Designing a minibinder for a ribonuclease P protein

The target is the protein component of ribonuclease P from Candidatus Nealsonbacteria, or possibly one domain of it. Its binding site spans helices and strands, with lysines and arginines surrounding a hydrophobic patch.

Target sequence: MLPKINRLKKKKDFEHVLKQGRGLKDGFLSLKFAQNGRDSTRFGFVVGRKVSSKAVIRNKIKRRLRELARVRLGEIKKGFDVVVVAGKGAGVENKEATATIFNHLIIKLLN

The 71-residue starting binder: HLSDEEWAEIANRLAKKYNAIGKKGSFILIREKDGIALYWLDEDGDLDLVAENFDENISEDELLEAALASQ

Here is the predicted structure of the unmutated complex.
Amino acid sequence: MLPKINRLKKKKDFEHVLKQGRGLKDGFLSLKFAQNGRDSTRFGFVVGRKVSSKAVIRNKIKRRLRELARVRLGEIKKGFDVVVVAGKGAGVENKEATATIFNHLIIKLLN
Amino acid sequence: HLSDEEWAEIANRLAKKYNAIGKKGSFILIREKDGIALYWLDEDGDLDLVAENFDENISEDELLEAALASQ
Repeated sequence: MLPKINRLKKKKDFEHVLKQGRGLKDGFLSLKFAQNGRDSTRFGFVVGRKVSSKAVIRNKIKRRLRELARVRLGEIKKGFDVVVVAGKGAGVENKEATATIFNHLIIKLLN
Repeated sequence: HLSDEEWAEIANRLAKKYNAIGKKGSFILIREKDGIALYWLDEDGDLDLVAENFDENISEDELLEAALASQ
């Protein structure tokens, strides 16, 4: 489970990343990220309705992405707010592809 | 073209309508490359992309309709 210190929660923090952040994209995942001035990196996760109209399914995909971030948390550079956006193709049946793409994107954040 | 503050005010009014029907959270409106995107942030910090690719001239009523249809 991703620790609370590593979770984006507040509206203004999401707005800042979404408006001002730099973008990276690989396949059906993208990241927006910005420096936060903290000692920790924080994540938010978004799944679009075009992936599924069902909230239960979108929440399952969000939990998958949170676990992928938790596993690599110690490797990720500190001091960033990161919003991960899953688009069309990130369905529950594409677990392995999602993990591969997520790891590719995270590697770009290591440096 | 509306300013970031004007978009924020629209988002706040939309959130008040959701709050009145028992949903706790906030809307976020963002200008993106392909148009305006509408996000819902609940009190647990979960973010949903409600709708996207709106024309910059979209009305508040059209935004409300999209938000209500996403329930």

All structures and binding effects here are computed, and none comes from experiment. Each variant changes the binder and is compared with the parent, the best design up to that point.

1. What happens with L41→I and L47→W? Both leucines touch target F14, while L41 also meets K11 and L47 meets V46. Predicted binding is weaker. I41 loses F14, and W47 trades V46 for K9, so the pair probably covers the hydrophobic patch less well.

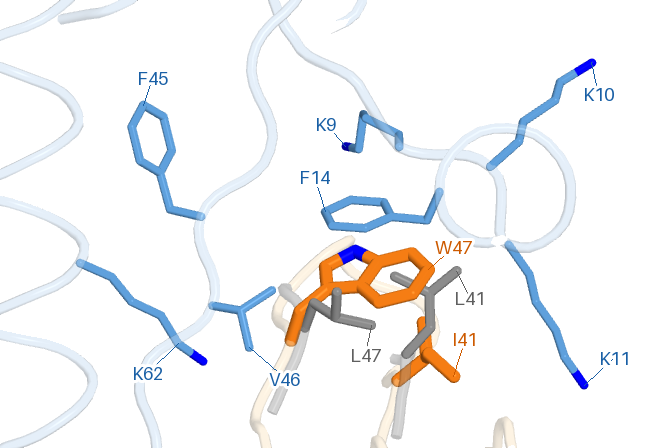
L47→W and L41→I near target K11, F14 and V46, with old side chains gray, new ones orange and target residues blue. Here and below, any dashes link polar atoms that lie close in one sampled model; the description keeps to bonds found in a majority of the models.

2. How does I28→M fare, where isoleucine rests against target K11 and E15? The change is predicted to be helpful and joins the parent. Methionine keeps both contacts and adds F14, perhaps because its flexible, unbranched chain reaches farther.

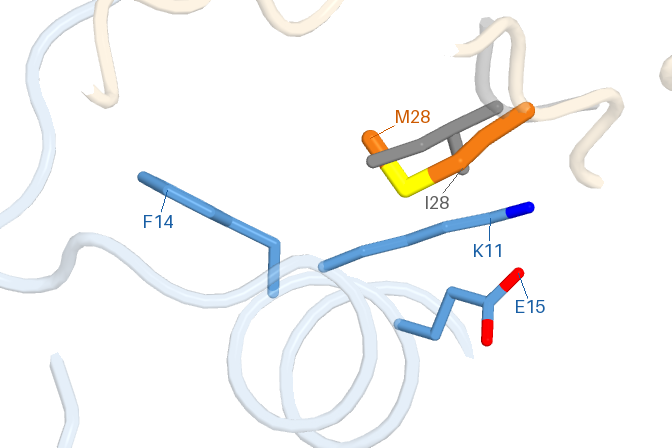
I28→M beside target K11, F14 and E15.

3. What about L41→W with L49→I? L41 lies against target K11 and F14, and L49 against G48. Computed binding goes down. W41 adds K9 and K10, and I49 shifts to V46, but binder M28 loses F14 and binder K23 comes near target R49. Crowding or charge repulsion may outweigh the gains.

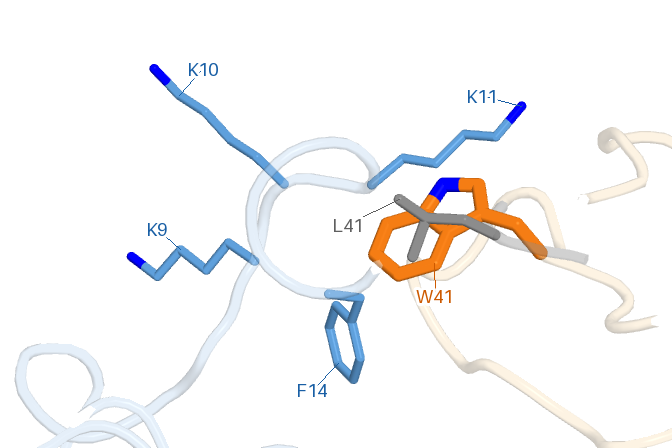
L41→W with target K9, K10, K11 and F14.

4. What do I30→E and N53→F do? I30 contacts target L18 and K19, whereas N53 only grazes K50. Predicted binding is much weaker, and the binder cannot be placed with confidence. A charge beside L18 is a plausible cause, but the contacts are unknown and either change could be responsible.

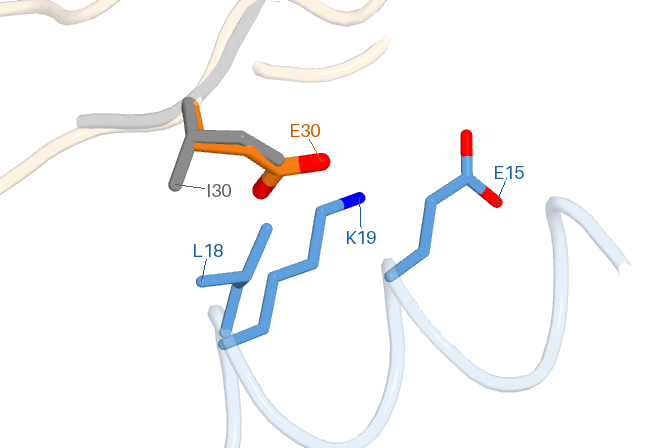
I30→E near target E15, L18 and K19.

5. How do E43→F and D46→E compare with the parent? E43 brushes target K9, and D46 forms a salt bridge with R66. The pair is predicted to be harmless but no better, so it is not kept. F43 stays marginal, while the longer E46 bridges both K62 and R66 without a net gain.

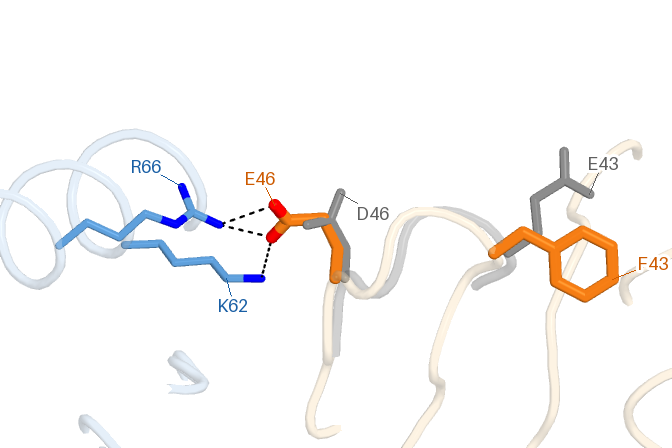
D46→E and E43→F, shown with target K62 and R66.

6. And if D46→E comes with L47→M? D46 pairs with target R66; L47 touches F14 and V46 and makes a backbone hydrogen bond to K62. Computed binding goes up, and both changes are kept. E46 again adds K62, and M47 retains leucine's partners. Binder Y18 gains a hydrogen bond to target R49, and binder L49 a backbone bond to target V47. Methionine may let the strand settle better, though it is never tested alone.

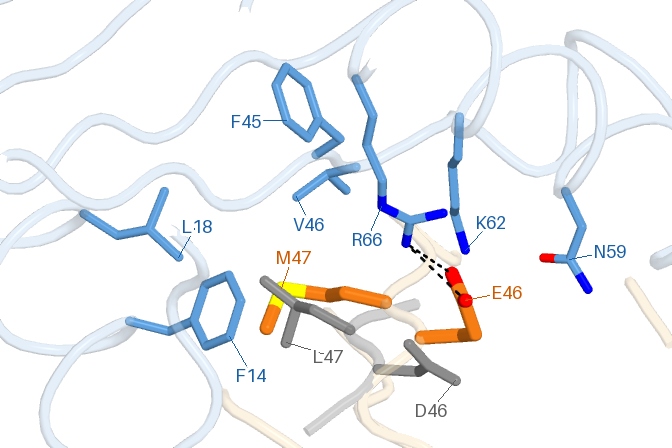
L47→M and D46→E near target F14, V46, K62 and R66.

7. What follows from Y39→I and L49→V? Y39 covers target L18 and V46, and the L49 backbone bonds to V47 and R49. This variant is predicted to be very harmful. I39 has no steady contact, and V49 touches G48 and R49 without those bonds. Both hydrophobic packing and strand pairing seem to suffer.

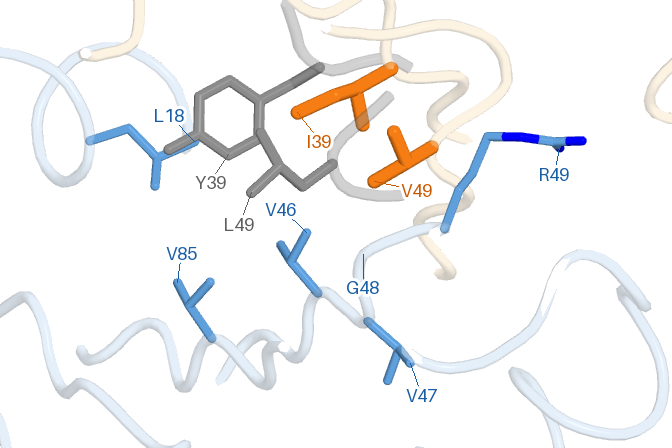
L49→V and Y39→I by target L18, V46, V47 and R49.

8. What does M47→W do where methionine meets target F14 and V46? Predicted binding is far weaker. Tryptophan keeps these contacts and adds K11, but binder Y18, S26 and I30 lose their contacts with target R49, K11 and L18, respectively. The bulky ring probably displaces the binder, consistent with the first variant.

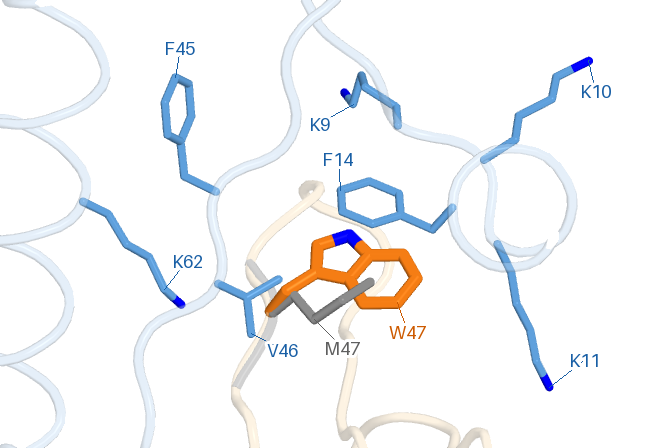
M47→W among target K11, F14, V46 and K62.

9. How does F27→L with Y39→F turn out? F27 has a backbone hydrogen bond to target K11, and Y39 lies on L18 and V46. Computed binding goes down sharply. Those contacts survive, but binder Y18 and D48 let go of target R49. The local contacts do not reveal whether the missing hydroxyl or the smaller residue 27 is responsible.

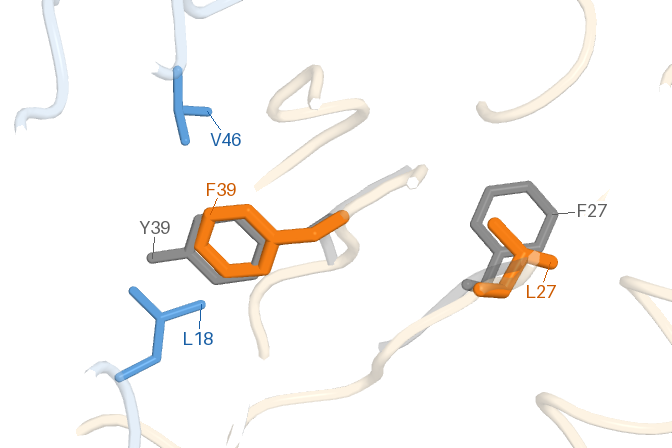
Y39→F and F27→L, with target L18 and V46.

10. What comes of K23→Y and L41→Y? K23 has no lasting target contact, while L41 touches K11 and F14. Predicted binding is stronger, and both changes enter the parent. Y41 gives up F14 but lies along K10 and K11 and hydrogen-bonds to the K9 backbone; binder S26 now bonds to K11. A ring with a polar tip may suit this lysine-rich edge. Y23 makes no steady contact, but removing a positive charge could also help.

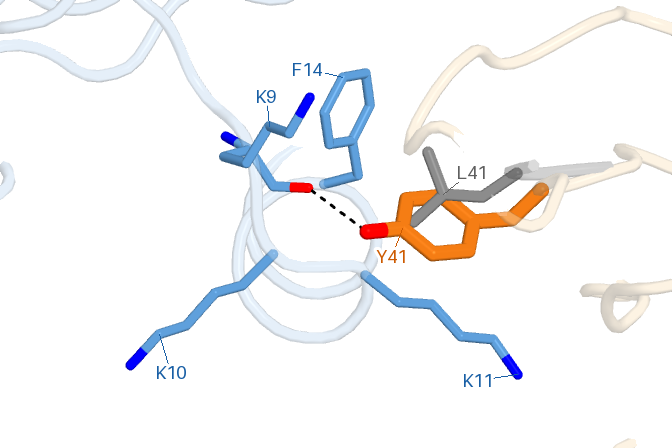
L41→Y alongside target K9, K10, K11 and F14.

11. What does Y39→I do by itself, at the contact with target L18 and V46? It is predicted to be very harmful. Isoleucine scarcely reaches either residue, suggesting that hydrophobicity without tyrosine's length and shape is insufficient. This change alone could account for the seventh variant's decline.

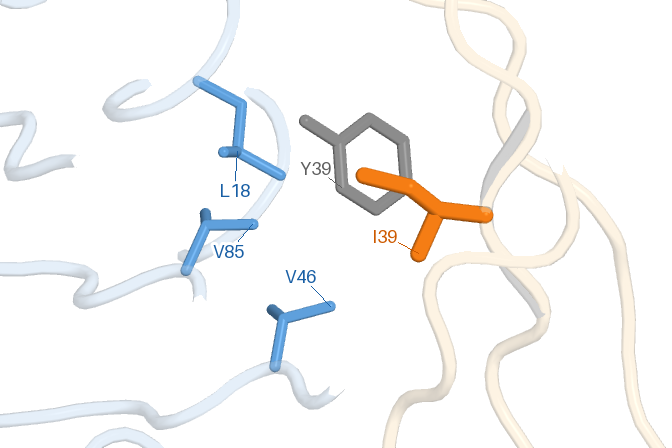
Y39→I facing target L18, V46 and V85.

12. What is the effect of E46→A, where glutamate bridges target K62 and R66? Computed binding goes down steeply. Alanine only skims K62, and hydrogen bonds from binder Y18, S26 and F27 also vanish. The salt bridges appear to steady the wider interface.

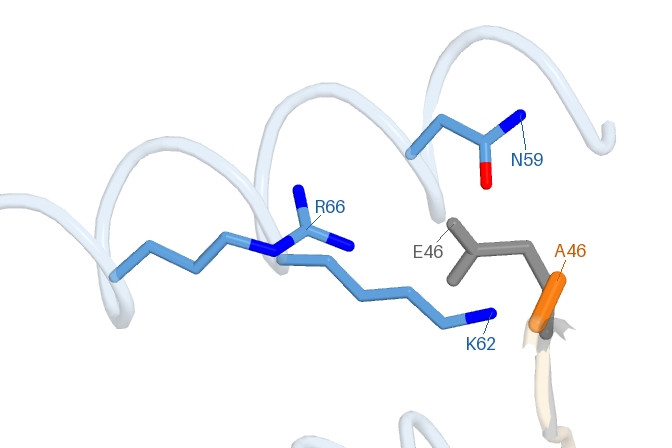
E46→A opposite target N59, K62 and R66.

13. What about Y18→S and F27→V? Binder Y18 hydrogen-bonds to target R49, and the F27 backbone to K11. The pair is predicted to be harmful. V27 keeps its bond, but S18 loses steady contact and binder S26 no longer bonds to K11. Serine is probably too short, and valine may support the fold less well.

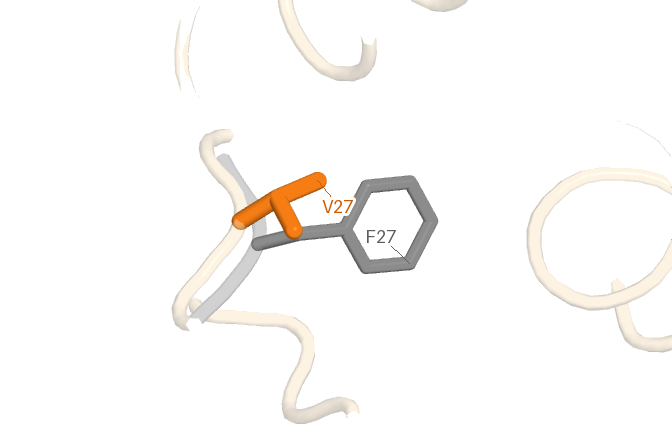
F27→V, with no target residue near enough to show.

14. How does Q71→D fare at the binder's C-terminus, which leans on target R49? It is predicted to be harmless, without improvement, and the parent stands. Aspartate only brushes R49 and S53. It forms no salt bridge, which may be why the added charge brings nothing.

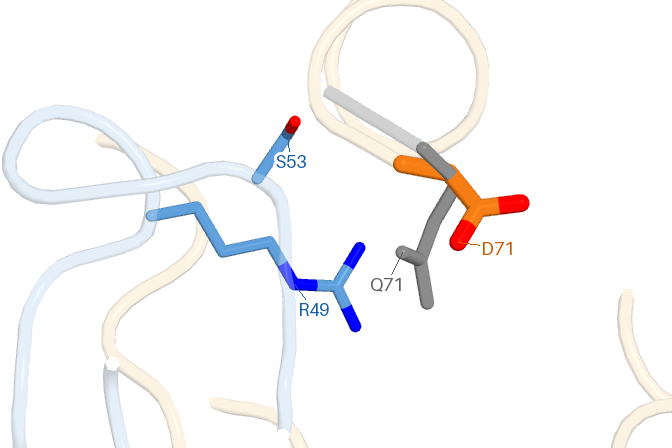
Q71→D near target R49 and S53.

15. What happens with F27→M and E46→K? The F27 backbone bonds to target K11, and E46 pairs with K62 and R66. Predicted binding is weaker. M27 loses its bond, and K46 hardly touches N59 and K62. Lysine probably suits these positive neighbors poorly, though the contacts do not explain why the loss is smaller than with alanine.

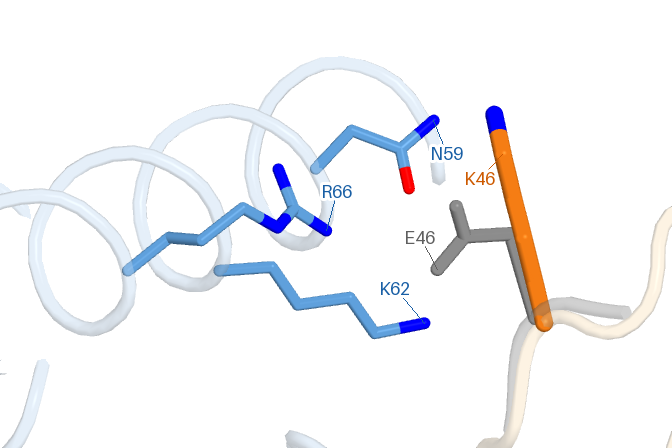
E46→K beside target N59, K62 and R66.

16. What does G45→Y do at a position that just grazes target K9? Computed binding goes down a long way. Tyrosine finds no steady partner, and binder Y18 loses its bond to target R49. Glycine may permit a backbone shape needed at the start of the binder's third strand.

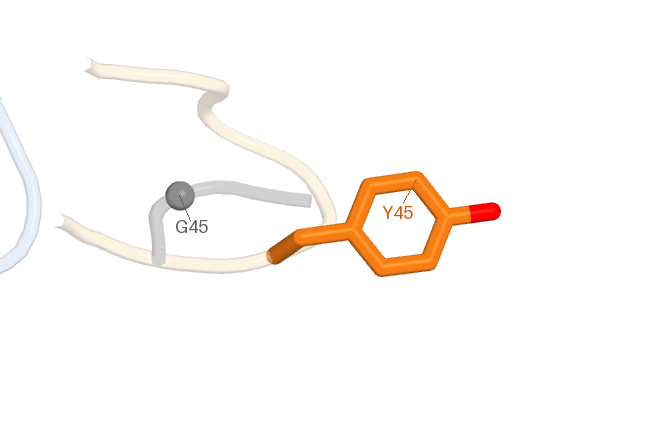
G45→Y, with the old binder laid onto the new pose and no target residue close enough to draw.

17. How do Y39→W and L49→V perform? Y39 touches target L18 and V46; L49 contacts G48 and V85 and bonds through its backbone to V47 and R49. Predicted binding is much weaker. W39 keeps tyrosine's partners, but V49 again lacks the backbone bonds, and binder Y18, S26 and Y41 lose hydrogen bonds. Either the larger ring or the shorter valine could upset the fit.

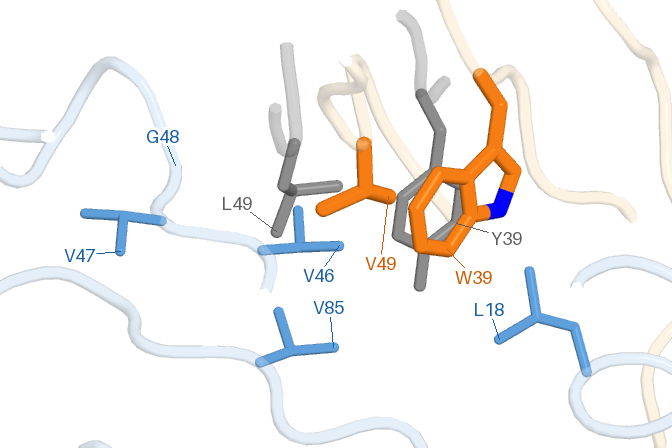
L49→V and Y39→W near target L18, V46, G48 and V85.

18. What results from Y39→F with M47→W? Both old residues touch target V46, with Y39 also on L18 and M47 on F14. The combination is predicted to be very harmful. These contacts persist and W47 adds K11, but binder Y41 loses K10. Tryptophan's bulk may suffice to explain the result, as in the eighth variant, leaving phenylalanine's own effect unsettled.

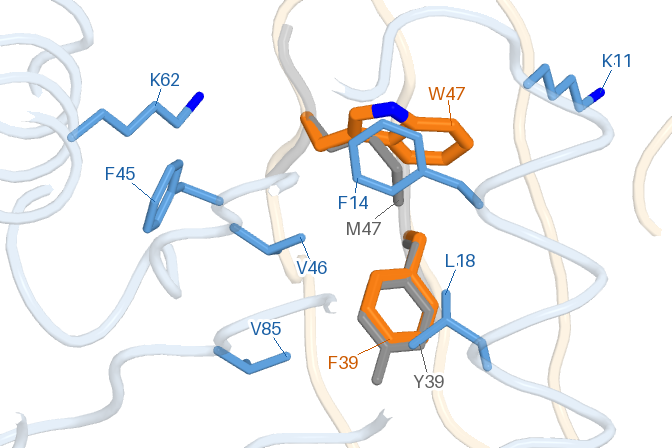
M47→W and Y39→F by target K11, F14, L18 and V46.

The best design is the tenth variant, carrying K23→Y, I28→M, L41→Y, D46→E and L47→M. Its predicted binding is far stronger than the starting binder's, and its interface is modelled with confidence.

Final sequence: HLSDEEWAEIANRLAKKYNAIGYKGSFMLIREKDGIALYWYDEDGEMDLVAENFDENISEDELLEAALASQ

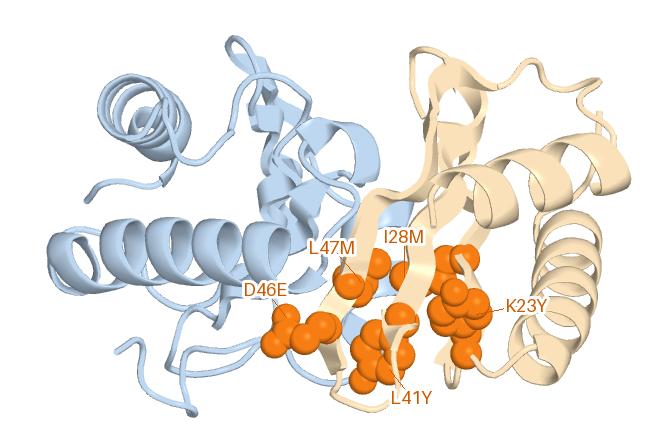
The final complex, with the target pale blue, the binder pale orange and side chains that differ from the start as orange spheres.

The predictions favor well-fitted side chains over the target's hydrophobic patch: binder M47 on F14 and V46, Y39 on L18 and V46, and I30 on L18 and K19. Binder L49 pairs its backbone with target V47 and R49. At the lysine-rich edge, they favor binder M28 against target K11 and E15, and Y41 bonding to the K9 backbone.

Acidic side chains meet the target's positive cluster, with binder E46 bridging K62 and R66, and D48 bridging R49, R58 and K62. Binder Y18 adds a hydrogen bond to target R49.

The clearest changes to avoid in the binder are isoleucine at 39, alanine at 46, tryptophan at 47 and tyrosine at 45. Replacing Y18, F27, I30 or L49 also looks unfavorable, though each is tested only alongside another change.